# A two-helix minibinder against phosphonopyruvate decarboxylase

A glycine sits at the centre of this site on phosphonopyruvate decarboxylase from Pseudomonadota. Lacking a side chain, it exposes a stretch of helical backbone, with leucines nearby and a pair of glutamates at one end.

Target sequence: MTAPVPLPVPAPVTWPDALYDTLKQVGIDQIGHVPDAGHARLIDRCEHDPGIALTGLTSEEEGVGLAAGAWLGGQRAALLMQSSGLGNCINAIASLAEAGQFPLLMIITMRGEWGEFNPWQVPLGRAARDVLLAVDCRVLDVHRPDEVADTTLAAARLAFDSSQRVAVLLTQRLIGTKAFR

Starting binder: RRRRRRRRRREIRRRLRRFLEVVALVARLAEAVLNDPDLDDDEKFRQLSILFRVLRFLAVAFYRALRRER

Co-folded model of the target and the binder:
């Protein structure tokens, strides 16, 4: 009997907790998400928080409407999505959020950055960034767990204090990196 | 008590006016879709469906926020 090859010990799930704490700190009252957003721990935390109204969306462009409605009503919202859902909300961002000058805070888990098997994965992450910049969003990357709180705080301040459209990109280095951190 | 009620009514009216301005913006976006000569009817219906769903969740979130402001 050989000792089983050590499975990667699941790293403590700390970056979603840091994200949750920061969203509470900046006063997020409503969160919109699509079920496959990749934010399972954050969503679970929010489901058990009576101070946050969590809304499941059928597609990401509905979240732009949710964020506008919350802000108009005197509350702050954040949207949780995957990079694959960004294409669904481009028109809503460019037309509704920009024309209305609404704050928008998007927390985006990056996909298509597999790394190991396909040298084309780097351009996929860049394409998402290029699209966001084209619709006048501010883009901030998070590569490491210890960057989550400061970056999210900065993003929330840009969004809500300066009425900007802001995307926080949770890169695959953050999301998929666990065994060596 | 009477001053507090006046402040609350003014705030609610202000938010409702801002909300209605956004509804008007969405209506203009829908009109642009209808008038776009490069879209066939199927694509027009698809894009209008998106705008309606955006408006739906805009209204839901707005109403939810007003209810929390007692």
């Amino acid at each position: 009997m050989t000792a089983p090859v050590p499975l990667p010990v699941p790293a403590p799930v700390t970056w979603p907790d840091a994200l949750y704490d920061t969203l509470k700190q900046v006063g997020i009252d409503q969160i919109g998400h699509v079920p496959d957003a990749g934010h399972a721990r954050l969503i679970d935390r929010c489901e058990h928080d009576p101070g946050i109204a969590l809304t499941g969306l059928t597609s990401e462009e509905e979240g732009v409407g949710l964020a506008a409605g919350a802000w108009l009503g005197g509350q702050r919202a954040a949207l949780l999505m995957q990079s694959s859902g960004l294409g669904n909300c481009i028109n809503a961002i460019a037309s509704l959020a920009e024309a209305g000058q609404f704050p928008l805070l998007m927390i985006i888990t990056m996909r298509g950055e597999w790394g190991e098997f396909n040298p084309w994965q780097v351009p996929l992450g860049r394409a998402a960034r290029d699209v966001l910049l084209a619709v006048d969003c501010r883009v901030l990357d998070v590569h490491r767990p210890d960057e989550v709180a400061d970056t999210t705080l900065a993003a929330a301040r840009l969004a809500f204090d300066s009425s900007q459209r802001v995307a926080v990109l949770l890169t695959q280095r953050l999301i998929g990196t666990k065994a060596f951190r | 008590r009477r001053r507090r009620r006046r402040r609350r009514r003014r705030e609610i009216r202000r938010r409702l006016r801002r909300f209605l301005e956004v509804v008007a913006l969405v209506a203009r976006l829908a009109e642009a879709v209808l008038n776009d000569p490069d879209l066939d009817d199927d694509e027009k219906f698809r894009q209008l469906s998106i705008l309606f769903r955006v408006l739906r969740f805009l209204a839901v979130a707005f109403y939810r926020a007003l209810r929390r402001e007692r």

All structures and effects here come from prediction, and real binding may differ. Each mutant is made from, and compared with, the current lead, which at first is the starting design. Mutations are always in the binder.

## Phenylalanine 57 to arginine, phenylalanine 62 to leucine

Phe57 rests on target Thr55, Leu57, Glu62 and Leu66, while Phe62 covers target Gly69, Leu72 and Gly73. Predicted affinity decreases. Arg57 gains a salt bridge to target Glu62 and a hydrogen bond to the Gly56 backbone but leaves Thr55, and the binder's Leu62 misses Gly73. The polar gains apparently cannot repay the lost packing.

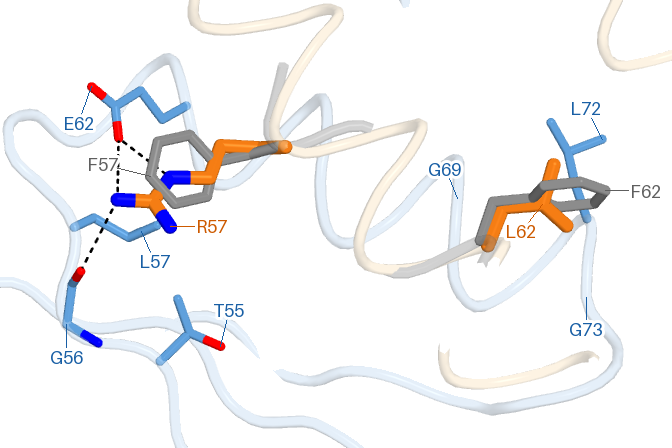
Phenylalanine 57 to arginine and phenylalanine 62 to leucine near target Glu62 and Gly69, with old side chains gray, new ones orange and target residues blue. Here and below, any dashes link polar atoms that lie close in one sampled model; some don't hold up in repeat predictions, and the text doesn't count them.

## Leucine 58 to threonine, alanine 61 to leucine

Leu58 lies on target Gly65, Ala68 and Gly69. Ala61 meets target Leu66, Gly69 and Ala70, and its backbone hydrogen-bonds to Gln30. The pair is predicted to destabilize the complex severely, and no reliable binding arrangement emerges. Leucine may crowd the alanine's niche, while threonine offers less nonpolar surface.

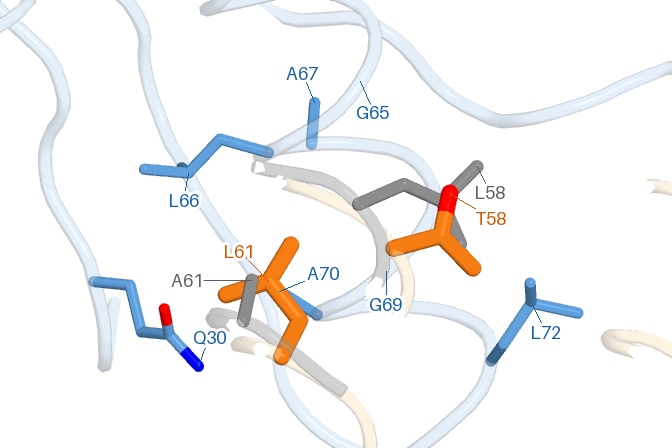
Leucine 58 to threonine and alanine 61 to leucine, overlaid on the lead's pose near target Gly65, Leu66 and Gly69.

## Arginine 18 to leucine, alanine 65 to asparagine

Arg18 leans on target Leu72, and Ala65 on target Gly73 and Gln75. These mutations are expected to hurt. Leu18 only grazes Leu72; Asn65 keeps Gln75 but trades packing on Gly73 for a hydrogen bond to its backbone. That bond may not cover the cost of shedding water.

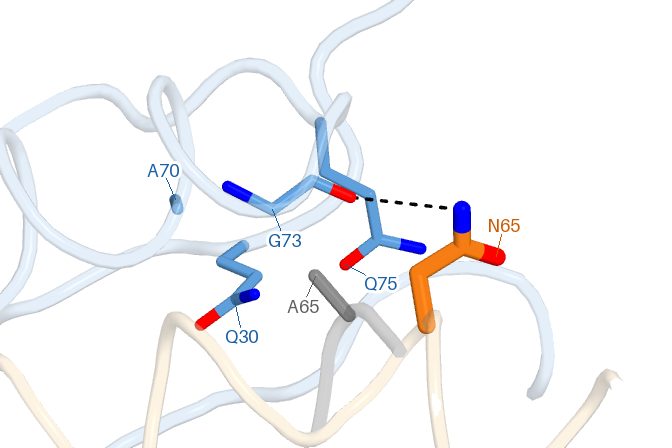
Alanine 65 to asparagine beside target Gly73 and Gln75.

## Leucine 25 to glutamine, arginine 64 to methionine

Leu25 contacts target Leu96 and Ala99, and Arg64 hydrogen-bonds to target Gln30 and Thr55. Predicted affinity is essentially unchanged, and the lead stays. Gln25 makes only glancing contact, while Met64 settles against target Gln30 and Ala53. Nonpolar packing may substitute for the hydrogen bonds.

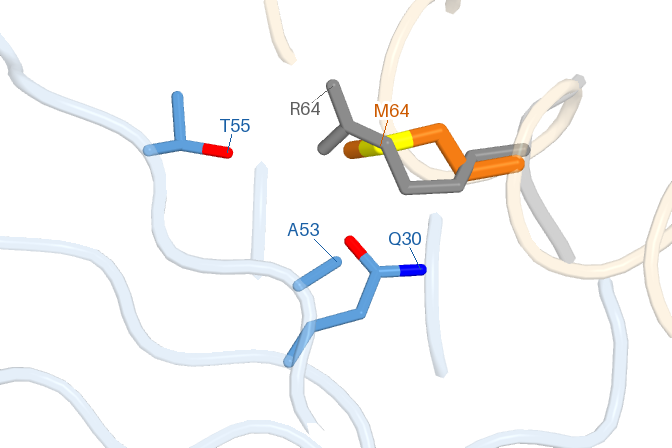
Arginine 64 to methionine near target Gln30, Ala53 and Thr55.

## Phenylalanine 19 to leucine, phenylalanine 62 to valine

Phe19 just brushes target Leu72, whereas Phe62 spans it and the flanking glycines. Predicted affinity falls sharply, with no dependable placement of the binder. Losing the better-connected ring at 62 is the likelier cause, though the mutations are not separated.

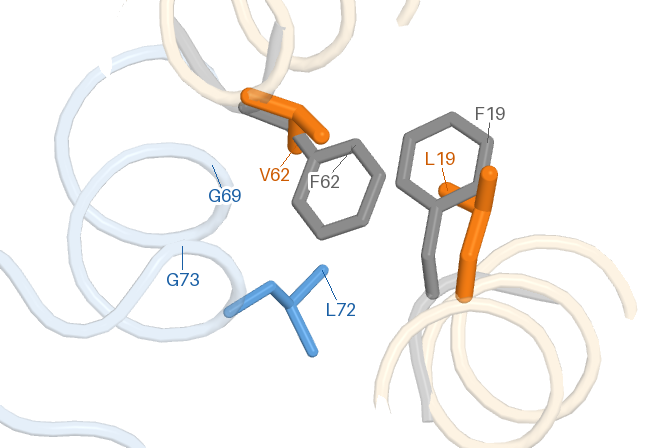
Phenylalanine 19 to leucine and phenylalanine 62 to valine near target Gly69, Leu72 and Gly73.

## Valine 54 to alanine, phenylalanine 57 to leucine

Val54 touches target Glu61, and Phe57 lies over the patch around target Leu66. The expected effect is neutral, so neither mutation is kept. Ala54 makes little contact, but the new leucine retains target Thr55, Glu62 and Leu66, suggesting that this patch needs no aromatic ring.

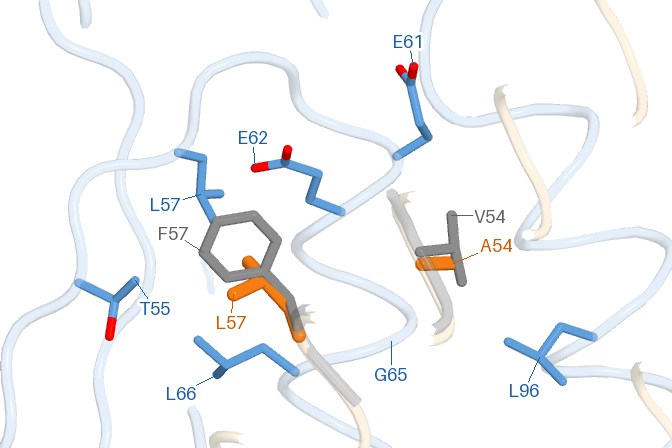
Valine 54 to alanine and phenylalanine 57 to leucine near target Glu61, Glu62 and Leu66.

## Leucine 25 to isoleucine, valine 54 to threonine

Leu25 sits against target Leu96 and Ala99, and Val54 against target Glu61. Predicted affinity holds level, as does the lead. Ile25 preserves both contacts, while Thr54 only skims the surface, so position 54 seems to contribute little.

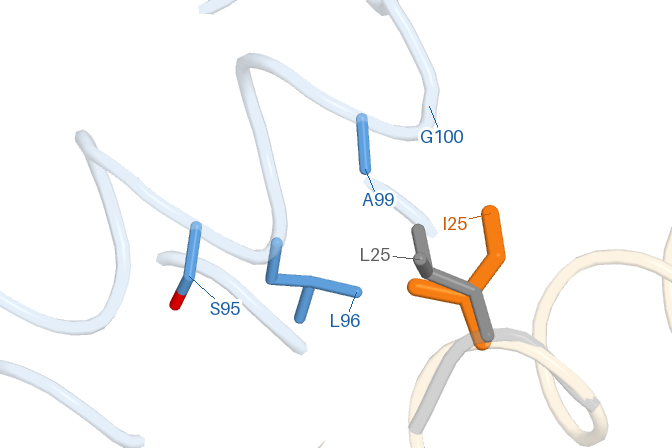
Leucine 25 to isoleucine beside target Leu96 and Ala99.

## Arginine 18 to alanine, leucine 58 to methionine

Arg18 contacts target Leu72, and Leu58 covers target Gly65, Ala68 and Gly69. Predicted affinity increases, and this mutant becomes the current lead. Ala18 hardly reaches Leu72 and Met58 has the same partners as before, so the contacts do not explain the gain. Flexible methionine may fit the shallow surface more closely.

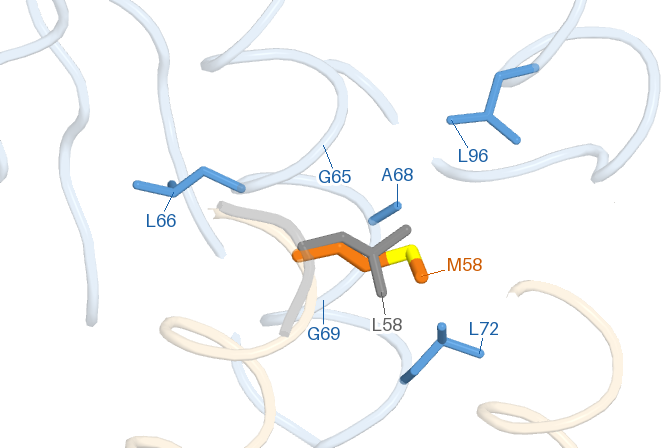
Leucine 58 to methionine over target Gly65, Ala68 and Gly69.

## Arginine 53 to phenylalanine, alanine 61 to glutamate

Arg53 forms a salt bridge with target Glu62, and Ala61 nestles against target Leu66, Gly69 and Ala70. The combination is expected to hurt badly, and the model finds no convincing complex. It removes a charge pair and probably forces a carboxylate into a tight nonpolar space.

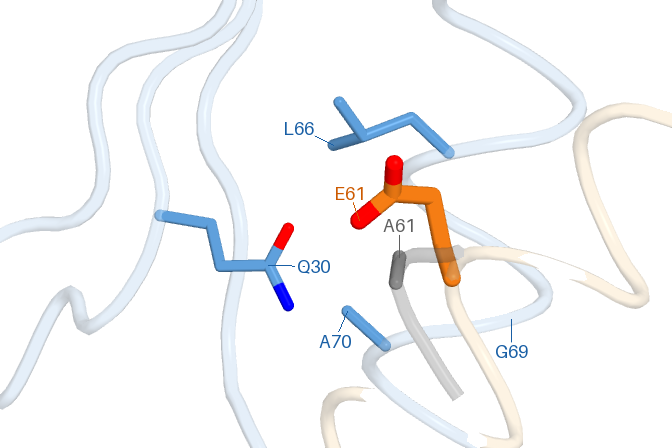
Alanine 61 to glutamate near target Leu66, Gly69 and Ala70.

## Arginine 15 to valine, arginine 68 to glycine

Arg15 lies against target Gly73 and hydrogen-bonds to its backbone; Arg68 has only marginal contacts, including target Gln75. The mutant is predicted to destabilize the complex. Val15 cannot make that bond, and Gly68 remains peripheral. The lost anchor may be responsible, although glycine can also loosen a helix.

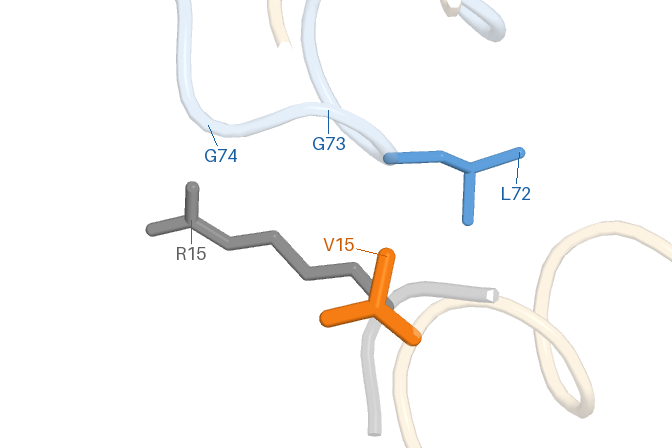
Arginine 15 to valine near target Leu72 and Gly73.

## Arginine 15 to alanine, alanine 61 to leucine

Arg15 holds the target backbone at Gly73, and Ala61 fits beside target Gly69. Predicted affinity drops steeply, leaving the binder without a credible position. Both mutants carrying Leu61 behave this way, which points to crowding, perhaps compounded here by the missing arginine.

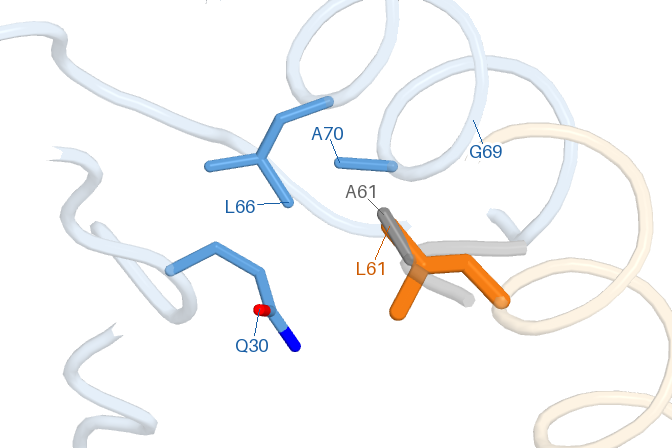
Alanine 61 to leucine near target Leu66, Gly69 and Ala70.

## Valine 54 to methionine, arginine 68 to lysine

Val54 meets target Glu61, while Arg68 skirts target Gln75. Predicted stability is about the same, and the lead is retained. Met54 additionally reaches target Ala92 and Leu96, and Lys68 stays at the margin. Extra contact evidently need not bring a predicted gain.

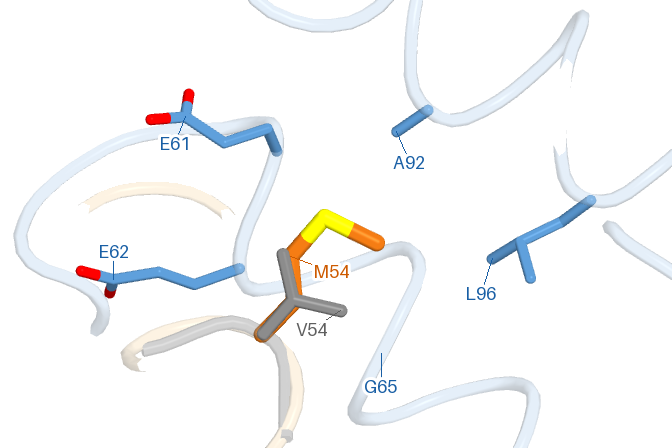
Valine 54 to methionine among target Glu61, Ala92 and Leu96.

## Phenylalanine 57 to valine, alanine 65 to glutamine

Phe57 covers target Thr55, Leu57, Glu62 and Leu66, and Ala65 touches target Gly73 and Gln75. Together the mutations are expected to hurt. Val57 keeps only Glu62 and Leu66, while Gln65 hydrogen-bonds to Gln75 but leaves Gly73. As with asparagine, a larger side chain at 65 may prevent close approach.

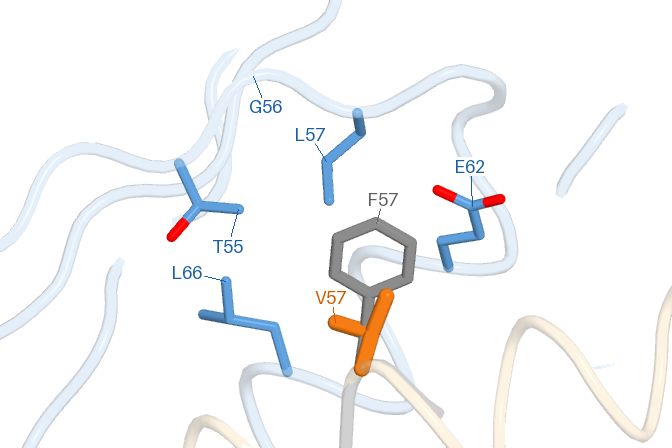
Phenylalanine 57 to valine near target Thr55, Glu62 and Leu66.

## Phenylalanine 57 to asparagine, phenylalanine 62 to threonine

Phe57 shields target Leu66, and Phe62 lies across target Gly69, Leu72 and Gly73. A large decrease in affinity is predicted. Asn57 hydrogen-bonds to target Glu62 and Thr62 to the target's Gly69 backbone, but packing shrinks at both positions. Small polar groups seem poor replacements for this much nonpolar surface.

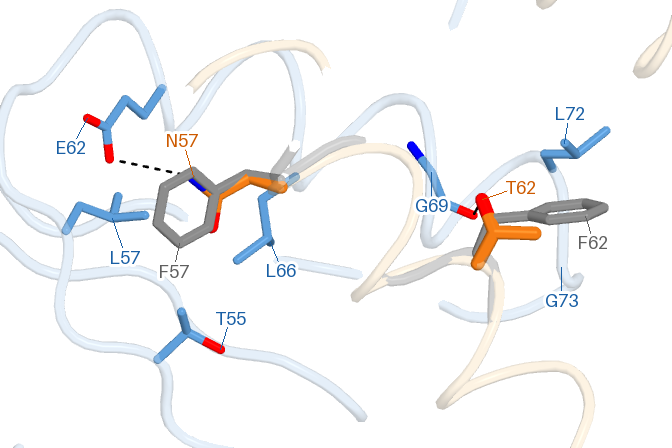
Phenylalanine 57 to asparagine and phenylalanine 62 to threonine near target Glu62, Leu66 and Gly69.

## Alanine 61 to valine, alanine 65 to serine

Ala61 faces target Leu66, Gly69 and Ala70, and Ala65 faces target Gly73 and Gln75. These changes are predicted to destabilize the complex greatly. Val61 keeps that packing but loses the backbone hydrogen bond to target Gln30, while Ser65 bonds to Gln30 and Gln75. Binder residues 57 and 58 also lose contact, hinting that the added bulk displaces the helix.

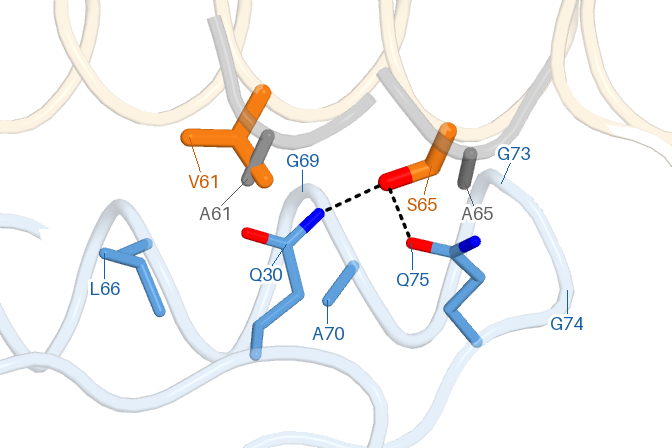
Alanine 61 to valine and alanine 65 to serine near target Gln30, Gly69 and Gln75.

## Leucine 29 to methionine, phenylalanine 57 to valine

Leu29 has no consistent partner in the current lead, and Phe57 occupies the patch around target Leu66. The pair is expected to help, and both mutations are carried forward. Met29 merely grazes target Ser95 and Val57 keeps only target Glu62 and Leu66, so the contacts offer no clear explanation. Val57 also appeared alongside Gln65, which suggests that the earlier decrease came from the glutamine.

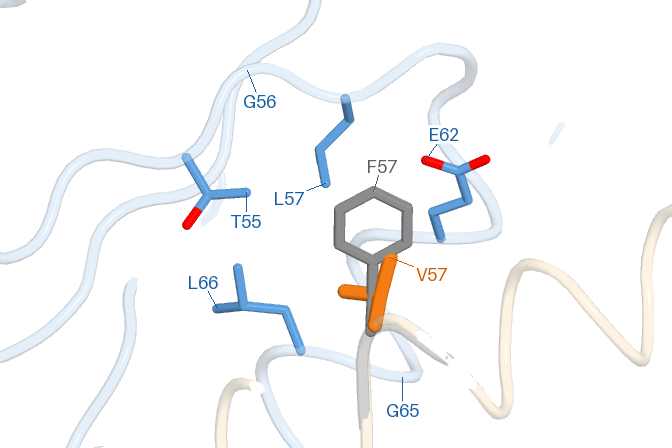
Phenylalanine 57 to valine beside target Glu62 and Leu66.

## Arginine 15 to asparagine, arginine 53 to leucine

Arg15 now hydrogen-bonds to the backbone of target Leu72. Arg53 pairs with target Glu61 and Glu62 and hydrogen-bonds to Ser59. Predicted affinity decreases dramatically. Asn15 shifts to target Trp71, and Leu53 merely rests on Glu62. The likely cost is the loss of polar anchors at both ends of the site.

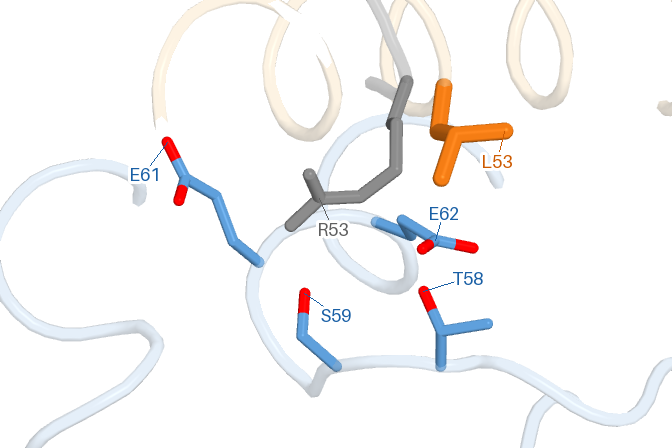
Arginine 53 to leucine near target Ser59, Glu61 and Glu62.

## Phenylalanine 19 to tyrosine, leucine 51 to aspartate

Phe19 lightly touches target Leu72, and Leu51 makes no lasting contact. The mutations are expected to make little difference and are not kept. Tyr19 remains marginal and Asp51 stays clear of the target, which probably explains the tolerance.

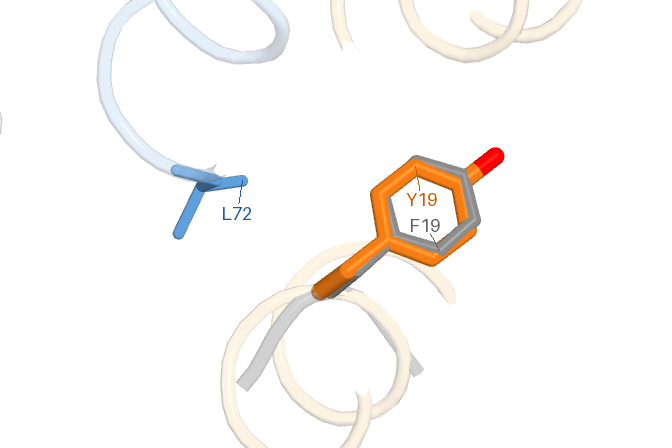
Phenylalanine 19 to tyrosine beside target Leu72.

## What the target favors

The best design combines arginine 18 to alanine, leucine 29 to methionine, phenylalanine 57 to valine and leucine 58 to methionine. Its interface is modelled with confidence, and its predicted affinity is far above that of the start.

Final binder: RRRRRRRRRREIRRRLRAFLEVVALVARMAEAVLNDPDLDDDEKFRQLSILFRVLRVMAVAFYRALRRER

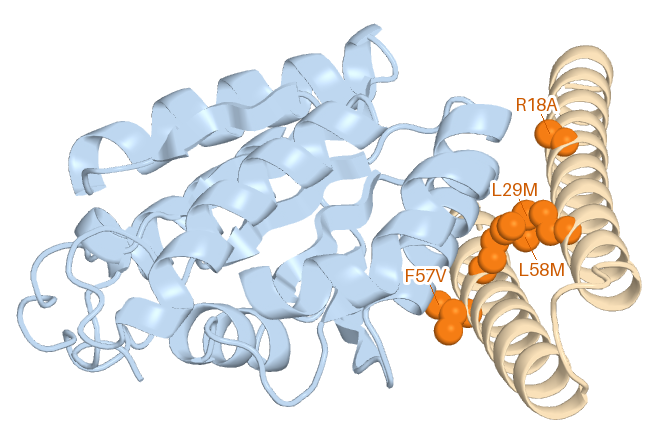
The final complex, with the target pale blue, the binder pale orange and side chains that differ from the start as orange spheres.

Because the mutations came in pairs, individual roles are inferred. The predictions favor a binder helix lying close against the target's glycine-rich face, with alanines at 61 and 65, a broad phenylalanine at 62 over target Gly69, Leu72 and Gly73, and methionine or leucine at 58. Binder position 57 suits a nonpolar side chain against target Leu66, and valine suffices.

Arginines are favored at either end of this core: binder Arg53 for target Glu61 and Glu62, and binder Arg15 for the target backbone at Leu72 and Gly73. Binder positions 25, 51, 54 and 64 appear more forgiving. The predictions argue against enlarging the two alanines, shrinking Phe62, removing the anchoring arginines, or trading central nonpolar packing for extra hydrogen bonds.